Substitutions in a minibinder against a Blastococcus head-tail adaptor protein

The target was the head-tail adaptor protein from Blastococcus.

Target sequence: MRVPSQLLRQHVQVRDRTEDLGDGPGYGTSRRVRCRLDWRTQLVRTSSGEDITVVGTMLIRPETSLAAGAEVTIDGDARTVVDVVPIFGPGAKLAGRTGLIQ

Starting binder sequence: MRDLKYLYEQEKELKFVLKKVEKLGVNTKVAKELKKFIKELINFIQEAISILENASEEEFKKEKKIFVRDIKKFMEVFYFFLEVFIEDLEANQ

Structure prediction before any mutation:
């Protein structure tokens, strides 16, 4: 069981966080990530069990690369992925992931 | 009697929606994927119910929390997908 591909009709630009060499945050090359956005202020639970307020979420396929610290650009606005939470289906198989965006 | 009300309610809703989608007779990629997703989610809920009915009392309390958490996330995915299906119908059919 997996997040359906026909649900994922949106795309965002993502840059991975690179090592800070003293110049502030560094980012890698931009890539286009296929997702479903839920763009609203909401209280969500992180992978560590902490409740936080986010400005939105992005639902992705389990094989899509996304990590905490990444920059997501939506309509010219840059935001940060603060966590990536798994969605488990039958047999604890990874079915998708949710990026939490502040 | 073990409290599985949430799981039975979601199973009932999913079966109802599946029946309505099937009655529409729509054969788009979105419709085919939605029906497949609903069937898979119903099966997951039914497996969860079976496991929880056969669990020890201690395992029931622990495992119910996990199943409910996971199924709630899939119900959110289902509602997003239902929204996509409705939009696709209005745009093309």
């Amino acid at each position: 069981m997996r997040v359906p591909s026909q649900l994922l009709r949106q795309h965002v630009q993502v840059r991975d966080r690179t090592e800070d060499l003293g110049d502030g945050p560094g980012y890698g090359t931009s890539r286009r990530v296929r997702c479903r956005l839920d763009w609203r202020t909401q209280l969500v639970r992180t992978s560590s069990g902490e409740d936080i307020t986010v400005v939105g979420t992005m639902l992705i396929r389990p094989e899509t690369s996304l990590a905490a610290g990444a920059e997501v650009t939506i309509d010219g606005d840059a935001r940060t992925v603060v966590d990536v939470v798994p969605i488990f289906g039958p047999g604890a198989k990874l079915a998708g992931r949710t990026g939490l965006i502040q | 009697m073990r409290d599985l009300k949430y799981l039975y309610e979601q199973e009932k809703e999913l079966k109802f929606v599946l029946k309505k989608v099937e009655k529409l007779g729509v054969n788009t990629k979105v419709a085919k994927e939605l029906k497949k997703f609903i069937k898979e989610l119903i099966n997951f809920i039914q497996e969860a119910i079976s496991i929880l009915e056969n669990a020890s009392e201690e395992e029931f309390k622990k495992e119910k929390k996990i199943f409910v958490r996971d199924i709630k996330k899939f119900m959110e995915v289902f509602y997003f997908f239902l929204e996509v299906f409705i939009e696709d119908l209005e745009a093309n059919q």

All structures and effects described here were computed, and none was measured in an experiment.

The first mutant carried F74->R in the binder's third helix, where the phenylalanine had lain against target residues M1, I87, F88, G89 and A95. It scored far below the starting sequence, which remained the working design. No reliable bound arrangement emerged, so its contacts could not be read. This patch of the target is nonpolar, and arginine probably brought a charge into it with nothing to compensate.

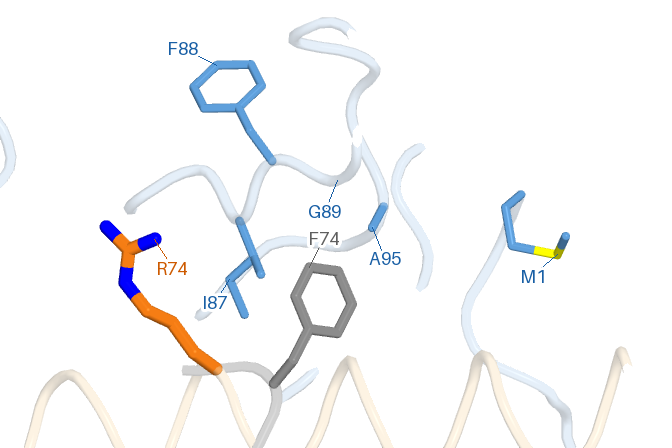
F74->R beside target M1, I87, F88, G89 and A95, with the old side chain in gray, the new one in orange and target residues in blue. Each close-up shows one of several predicted models, with close polar atoms joined by dashes; the description keeps to bonds found in a majority of the models.

F81->Y added a hydroxyl to a third-helix ring that had rested on the target's P4, Q6 and L7. The substitution was computed to be strongly unfavorable and was dropped. The binder could no longer be placed with confidence, which suggests that the site lacked either room or a hydrogen-bonding partner for the hydroxyl.

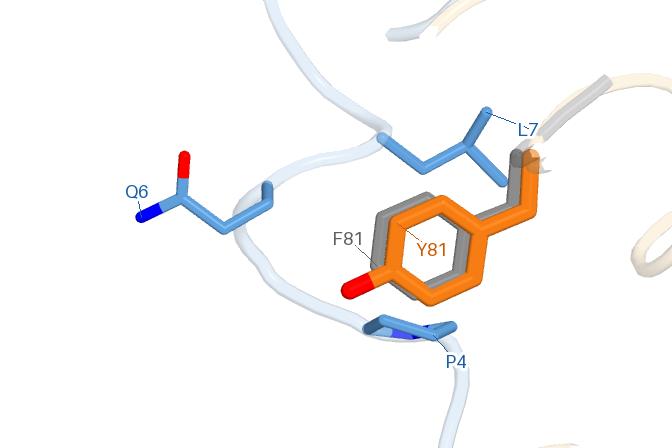
F81->Y with target P4, Q6 and L7.

V30->Q, E40->L and F80->R were made together. In the binder's second helix, V30 had touched target Q6 and E40 target M1, while F80 in the third had met target L7 and D38. This mutant was a much poorer predicted binder and was set aside, with no dependable model of its complex. Arginine might have paired with the target's D38, but it may also have been repelled by the target's nearby R36 and R40. The three effects could not be separated.

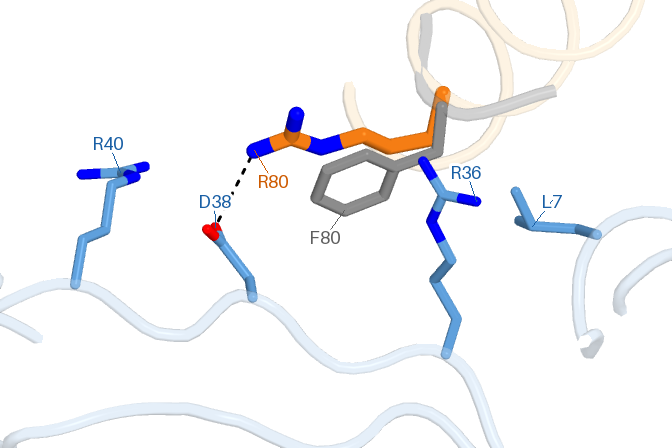
F80->R among target L7, R36, D38 and R40.

K29->P replaced a second-helix lysine that had leaned on target Q6. The mutant scored about level with the working design, which was retained. Proline only grazed Q6, so the lysine's contact seems to have mattered little. Proline usually disrupts helices, but it may have been tolerated because position 29 lies near the start of this one.

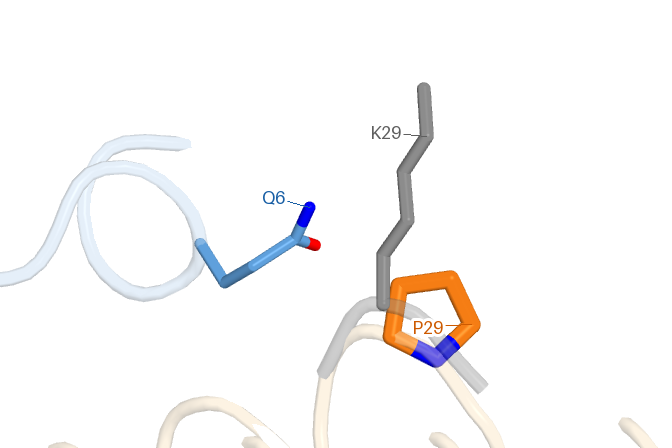
K29->P next to target Q6.

The next mutant combined F37->L, F44->A and E83->L. The binder's F37 had covered target M1 and P4, F44 had covered target G89 and P90, and E83 had formed a salt bridge with target R36. It was predicted to bind far more weakly and was discarded. Its position on the target was uncertain, and losing two aromatic rings and a charge pair at once offered several possible causes.

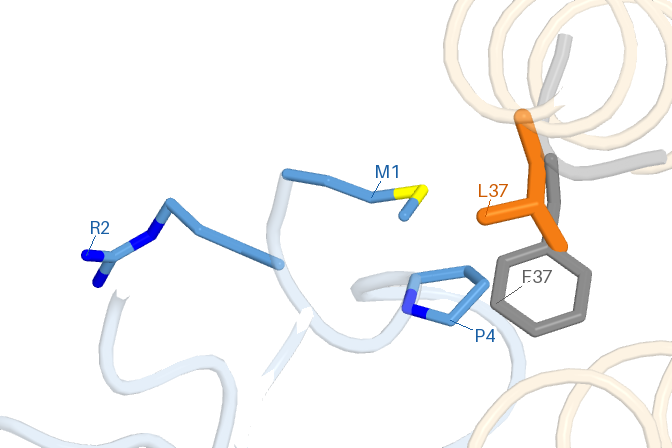
F37->L near target M1, R2 and P4.

I51->V in the second helix was joined by K64->G and R69->K in the third. None of the original residues had kept steady contact with the target. The combination was computed to be highly unfavorable, gave no trustworthy complex and was not kept. The contacts did not explain this, although glycine could have destabilized its helix and the smaller valine could have loosened the binder's own packing.

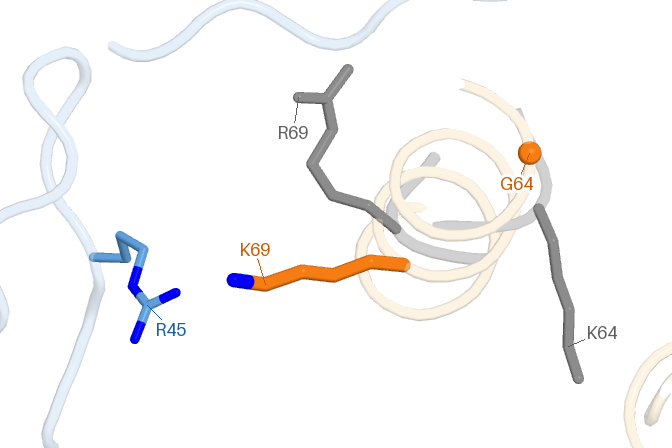
R69->K and K64->G, overlaid on the earlier design's pose, with target R45.

K73->E, F74->M and E83->L all fell in the third helix. K73 had hydrogen-bonded to the backbone of target P86 and touched I87, F74 had occupied the nonpolar patch around target M1 and I87, and E83 had paired with target R36. The mutant scored well below the working design and was abandoned, its binding mode unresolved. Glutamate cannot donate a hydrogen bond as lysine does, and leucine cannot form a salt bridge, but no single substitution could be blamed.

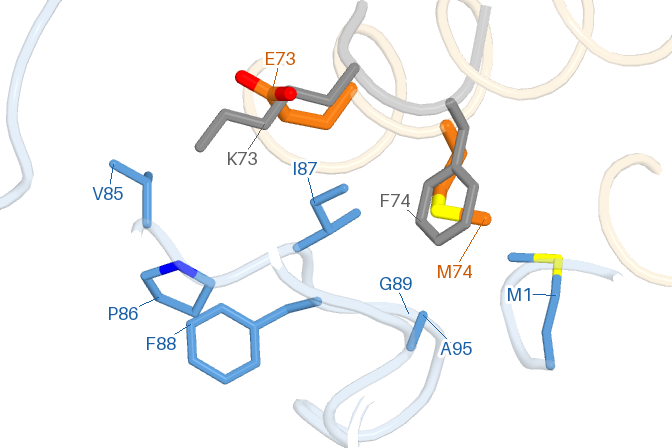
F74->M and K73->E with target M1, P86, I87, F88 and G89.

F37->L, E40->K and F44->M altered one face of the second helix, where the original residues had met target M1 and P4, M1 alone, and G89 and P90, respectively. Predicted binding was much weaker, and the working design stood. No convincing complex was found. Flat rings may suit these proline-containing surfaces better than aliphatic chains do, though the charge reversal could also have been responsible.

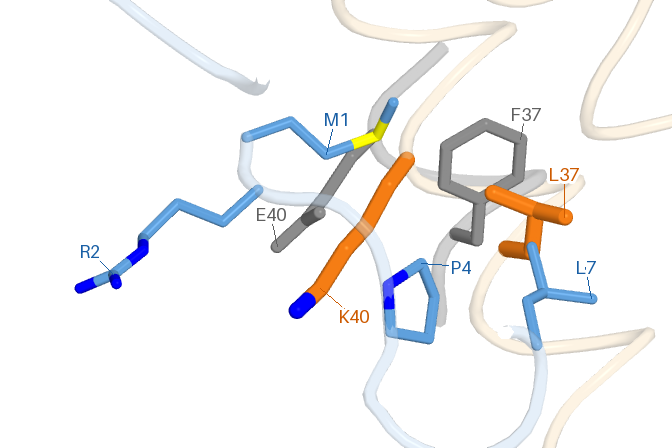
F37->L and E40->K around target M1, R2, P4 and L7.

E40->D, V77->L and V84->A changed binder residues that had touched target M1, L59 and R9, respectively. The result was a far poorer predicted binder that could not be positioned reliably and was not pursued. Although the substitutions were chemically conservative, shortening two side chains while enlarging a third may have spoiled a close fit.

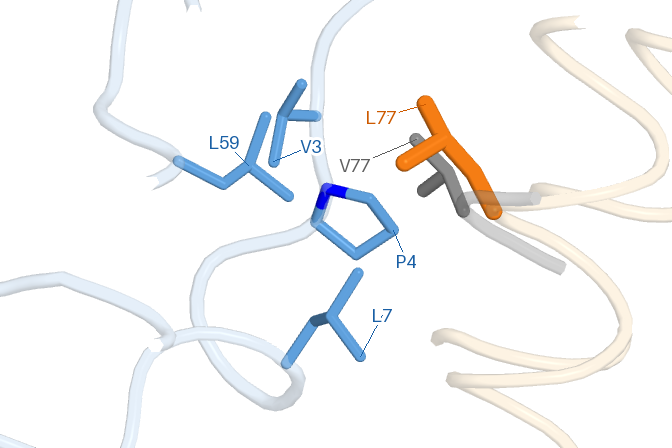
V77->L with target V3, P4, L7 and L59.

Another mutant brought together L41->F, E47->M and V84->Y. The binder's L41 had rested against target M1, E47 had just brushed target P90, and V84 had lain along target R9. This set was computed to carry a large penalty and was left behind. With no credible bound model to inspect, crowding by the two new rings was only one possible explanation.

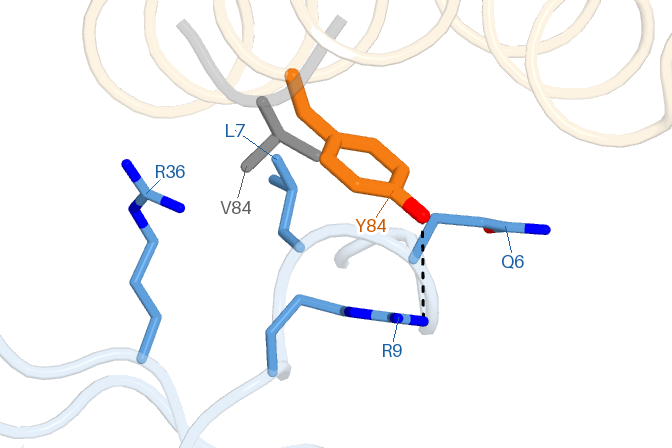
V84->Y near target Q6, L7, R9 and R36.

E83->R, made alone, reversed the charge of the binder residue that had formed the salt bridge with target R36. The mutant was predicted to bind more weakly and was not adopted. The new arginine sat close to R36, putting like charges together, while the binder's F44 picked up a contact with target M1. Trading attraction for repulsion was the likely cost.

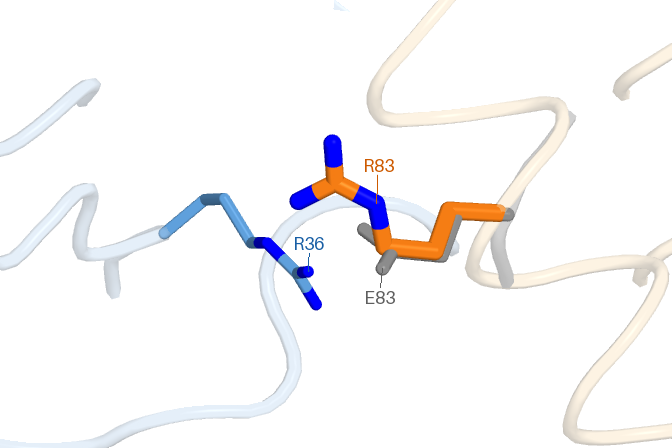
E83->R beside target R36.

K29->S, E33->Y and F44->D lay along the second helix. K29 had touched target Q6, and F44 target G89 and P90. E33 had contacted target Q6 and hydrogen-bonded to the S5 side chain and to the backbone of both S5 and Q6. The mutant scored far lower, lacked a well-defined complex and was rejected. A carboxylate is well suited to the exposed backbone amides at the start of a helix, a role tyrosine would fill poorly. Aspartate on the nonpolar G89 and P90 surface may have hurt as well.

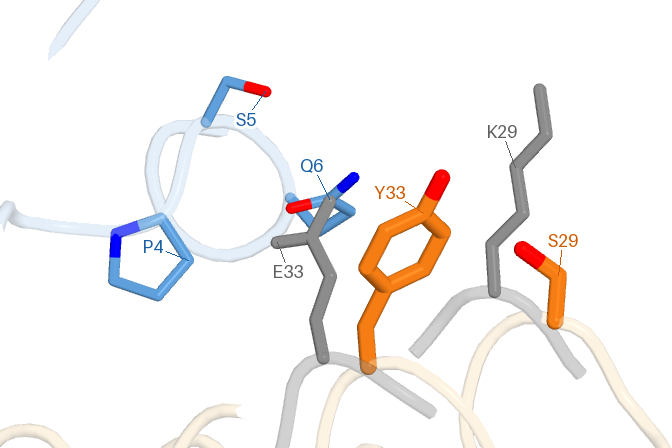
E33->Y and K29->S with target P4, S5 and Q6.

K29->Q, F80->Y and V84->I replaced binder residues that had met target Q6, L7 and D38, and R9, respectively. Together they were computed to be unfavorable, so the working design was unchanged. Y80 kept the old contacts and added a hydrogen bond to target D38, and I84 reached target L7 as well as R9. However, Q29 scarcely met Q6, and the binder's F81 lost its contact with L7. The larger side chains may have nudged F81 aside, a reminder that added contacts need not improve an interface.

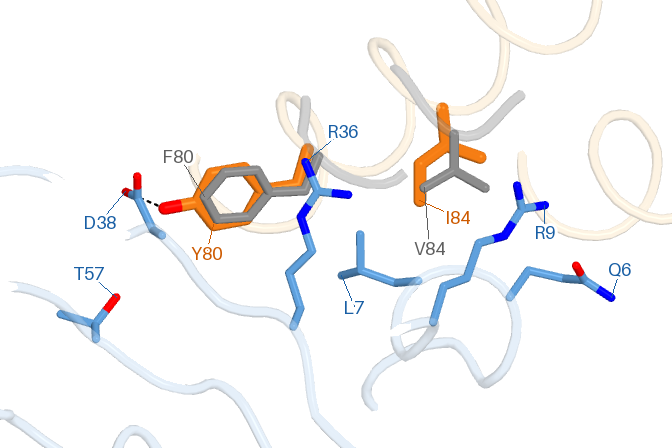
F80->Y and V84->I among target Q6, L7, R9, R36 and D38.

V30->L, F37->S and E40->F changed second-helix residues that had contacted target Q6, M1 and P4, and M1, respectively. This mutant was predicted to bind much more weakly and was not carried forward. Its placement was unreliable. Serine would have left much of the surface under F37 uncovered, a plausible cause that this combination could not isolate.

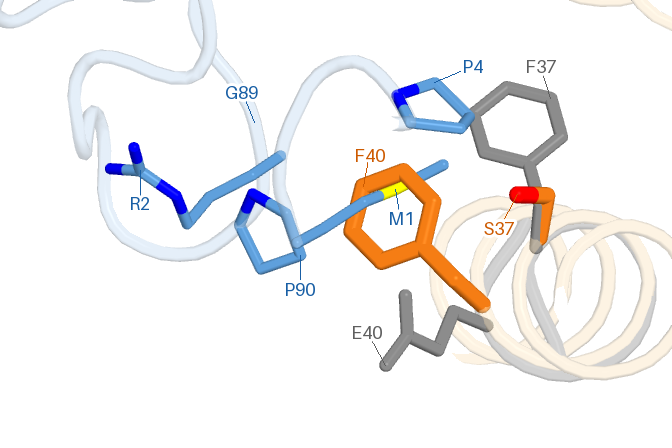
E40->F and F37->S, overlaid on the earlier design's pose, with target M1, R2, P4, G89 and P90.

F80->Q, on its own, replaced the third-helix ring that had lain against target L7 and D38. The mutant was predicted to bind far more tightly and became the working design. Glutamine kept the contact with L7 and gave up the one with D38. The contacts alone did not account for the gain, but a slimmer, neutral, polar side chain may have suited this boundary between leucine and charged residues better than a ring that shielded D38 from water.

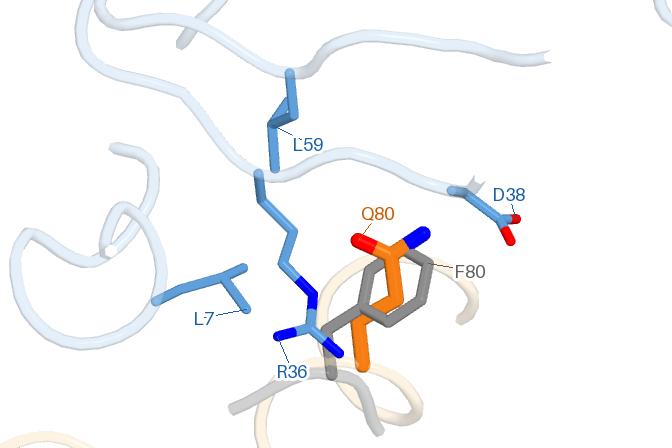
F80->Q with target L7, R36, D38 and L59.

On that background, V30->P, E40->K and Q80->R replaced residues touching target Q6, M1 and L7, respectively. The mutant scored far below the working design, yielded no secure bound model and was dropped. Proline may have distorted the second helix, and the added positive charge may have been unwelcome on this arginine-rich target. Both mutants containing R80 fared badly, though each also changed positions 30 and 40.

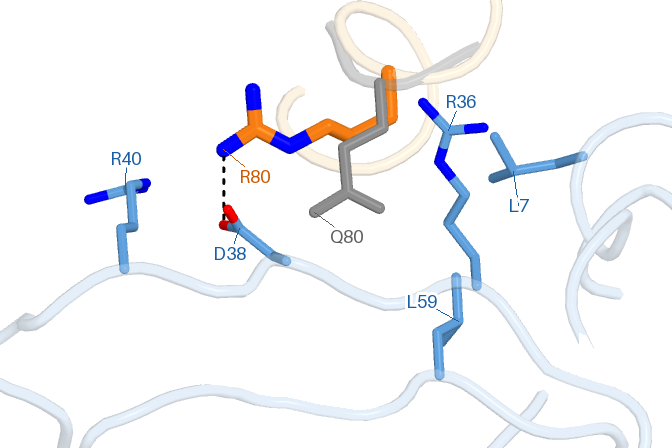
Q80->R among target L7, R36, D38, R40 and L59.

K29->S, D70->S and K73->A were tried next. K29 had touched target Q6, the third-helix D70 had touched target F88, and K73 had contacted target I87 and hydrogen-bonded to the P86 backbone. The combination was computed to be roughly neutral, and the F80->Q design stayed in place. S29 hydrogen-bonded to target Q6 and S70 to the F88 backbone, while A73 kept only the I87 contact. Elsewhere, binder E33 reached target P4 and binder R69 bonded to the target's T46 backbone, but binder D88 lost its salt bridge with target R9. Gains and losses apparently canceled.

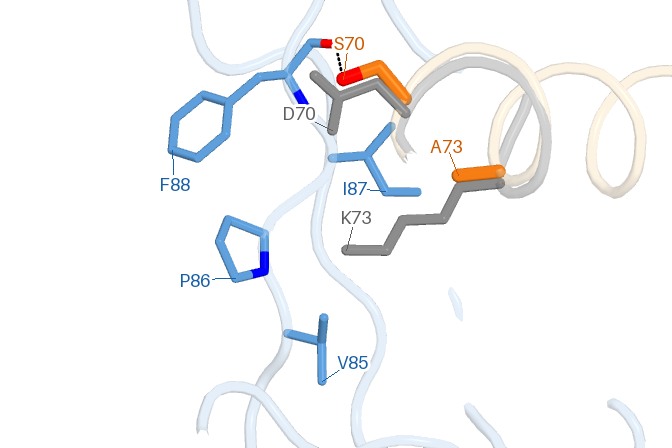
K73->A and D70->S with target V85, P86, I87 and F88.

Y8->K, D70->N and F74->L were also made in the F80->Q design. Y8, in the first helix, had made no lasting target contact, D70 had touched target F88, and F74 had met target M1, I87, F88, G89 and A95. This mutant was a better predicted binder, and all three substitutions were kept. N70 still touched F88 and added a hydrogen bond to its backbone, L74 contacted only M1 and I87, and K8 stayed clear of the target. The gain came despite binder R69 now lying near the like-charged target R45. Asparagine's ability to donate a hydrogen bond may have helped while leucine preserved nonpolar contact, but no substitution could be credited individually.

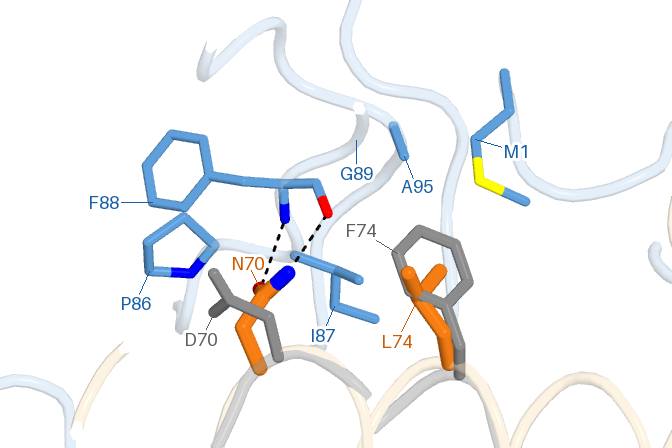
F74->L and D70->N with target M1, P86, I87, F88, G89 and A95.

The best design overall therefore carried Y8->K, D70->N, F74->L and F80->Q. It scored far above the starting binder, and its interface was modelled with confidence.

Final binder sequence: MRDLKYLKEQEKELKFVLKKVEKLGVNTKVAKELKKFIKELINFIQEAISILENASEEEFKKEKKIFVRNIKKLMEVFYQFLEVFIEDLEANQ

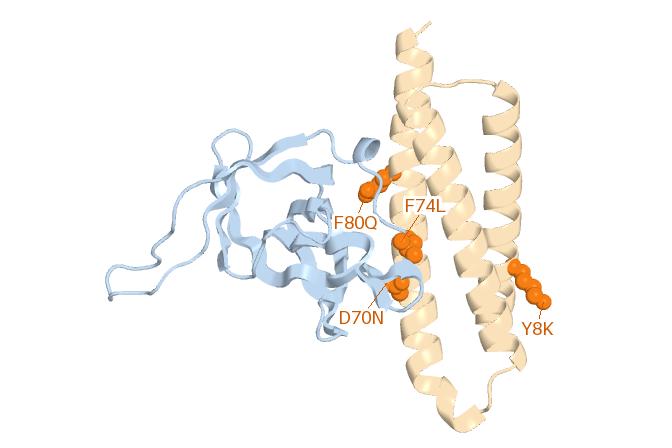
The final complex, with the target in pale blue, the binder in pale orange and side chains that differ from the start as orange spheres.

For this target, the predictions favored a binder whose second and third helices covered the target's N-terminal residues and its stretch from P86 to P90. The nonpolar center used binder F37, L41 and L74 around target M1, F44 on G89 and P90, V77 on L59, and F81 on P4, Q6 and L7. Single substitutions argued most clearly for glutamine over phenylalanine at binder position 80, phenylalanine over tyrosine at 81, a nonpolar residue over arginine at 74, and an acid at 83 facing target R36.

Other polar contacts in the favored design joined binder E33 to target S5 and Q6, D88 to target R9, and N70 and K73 to the target backbone at F88 and P86. Their individual worth was not isolated, and positions 29 and 73 appeared tolerant. The predictions counseled against positive charge in the nonpolar center or opposite R36 and, less certainly because the changes came in groups, against removing the rings at 37 and 44, adding bulk at 77 or 84, or disturbing the binder's helices.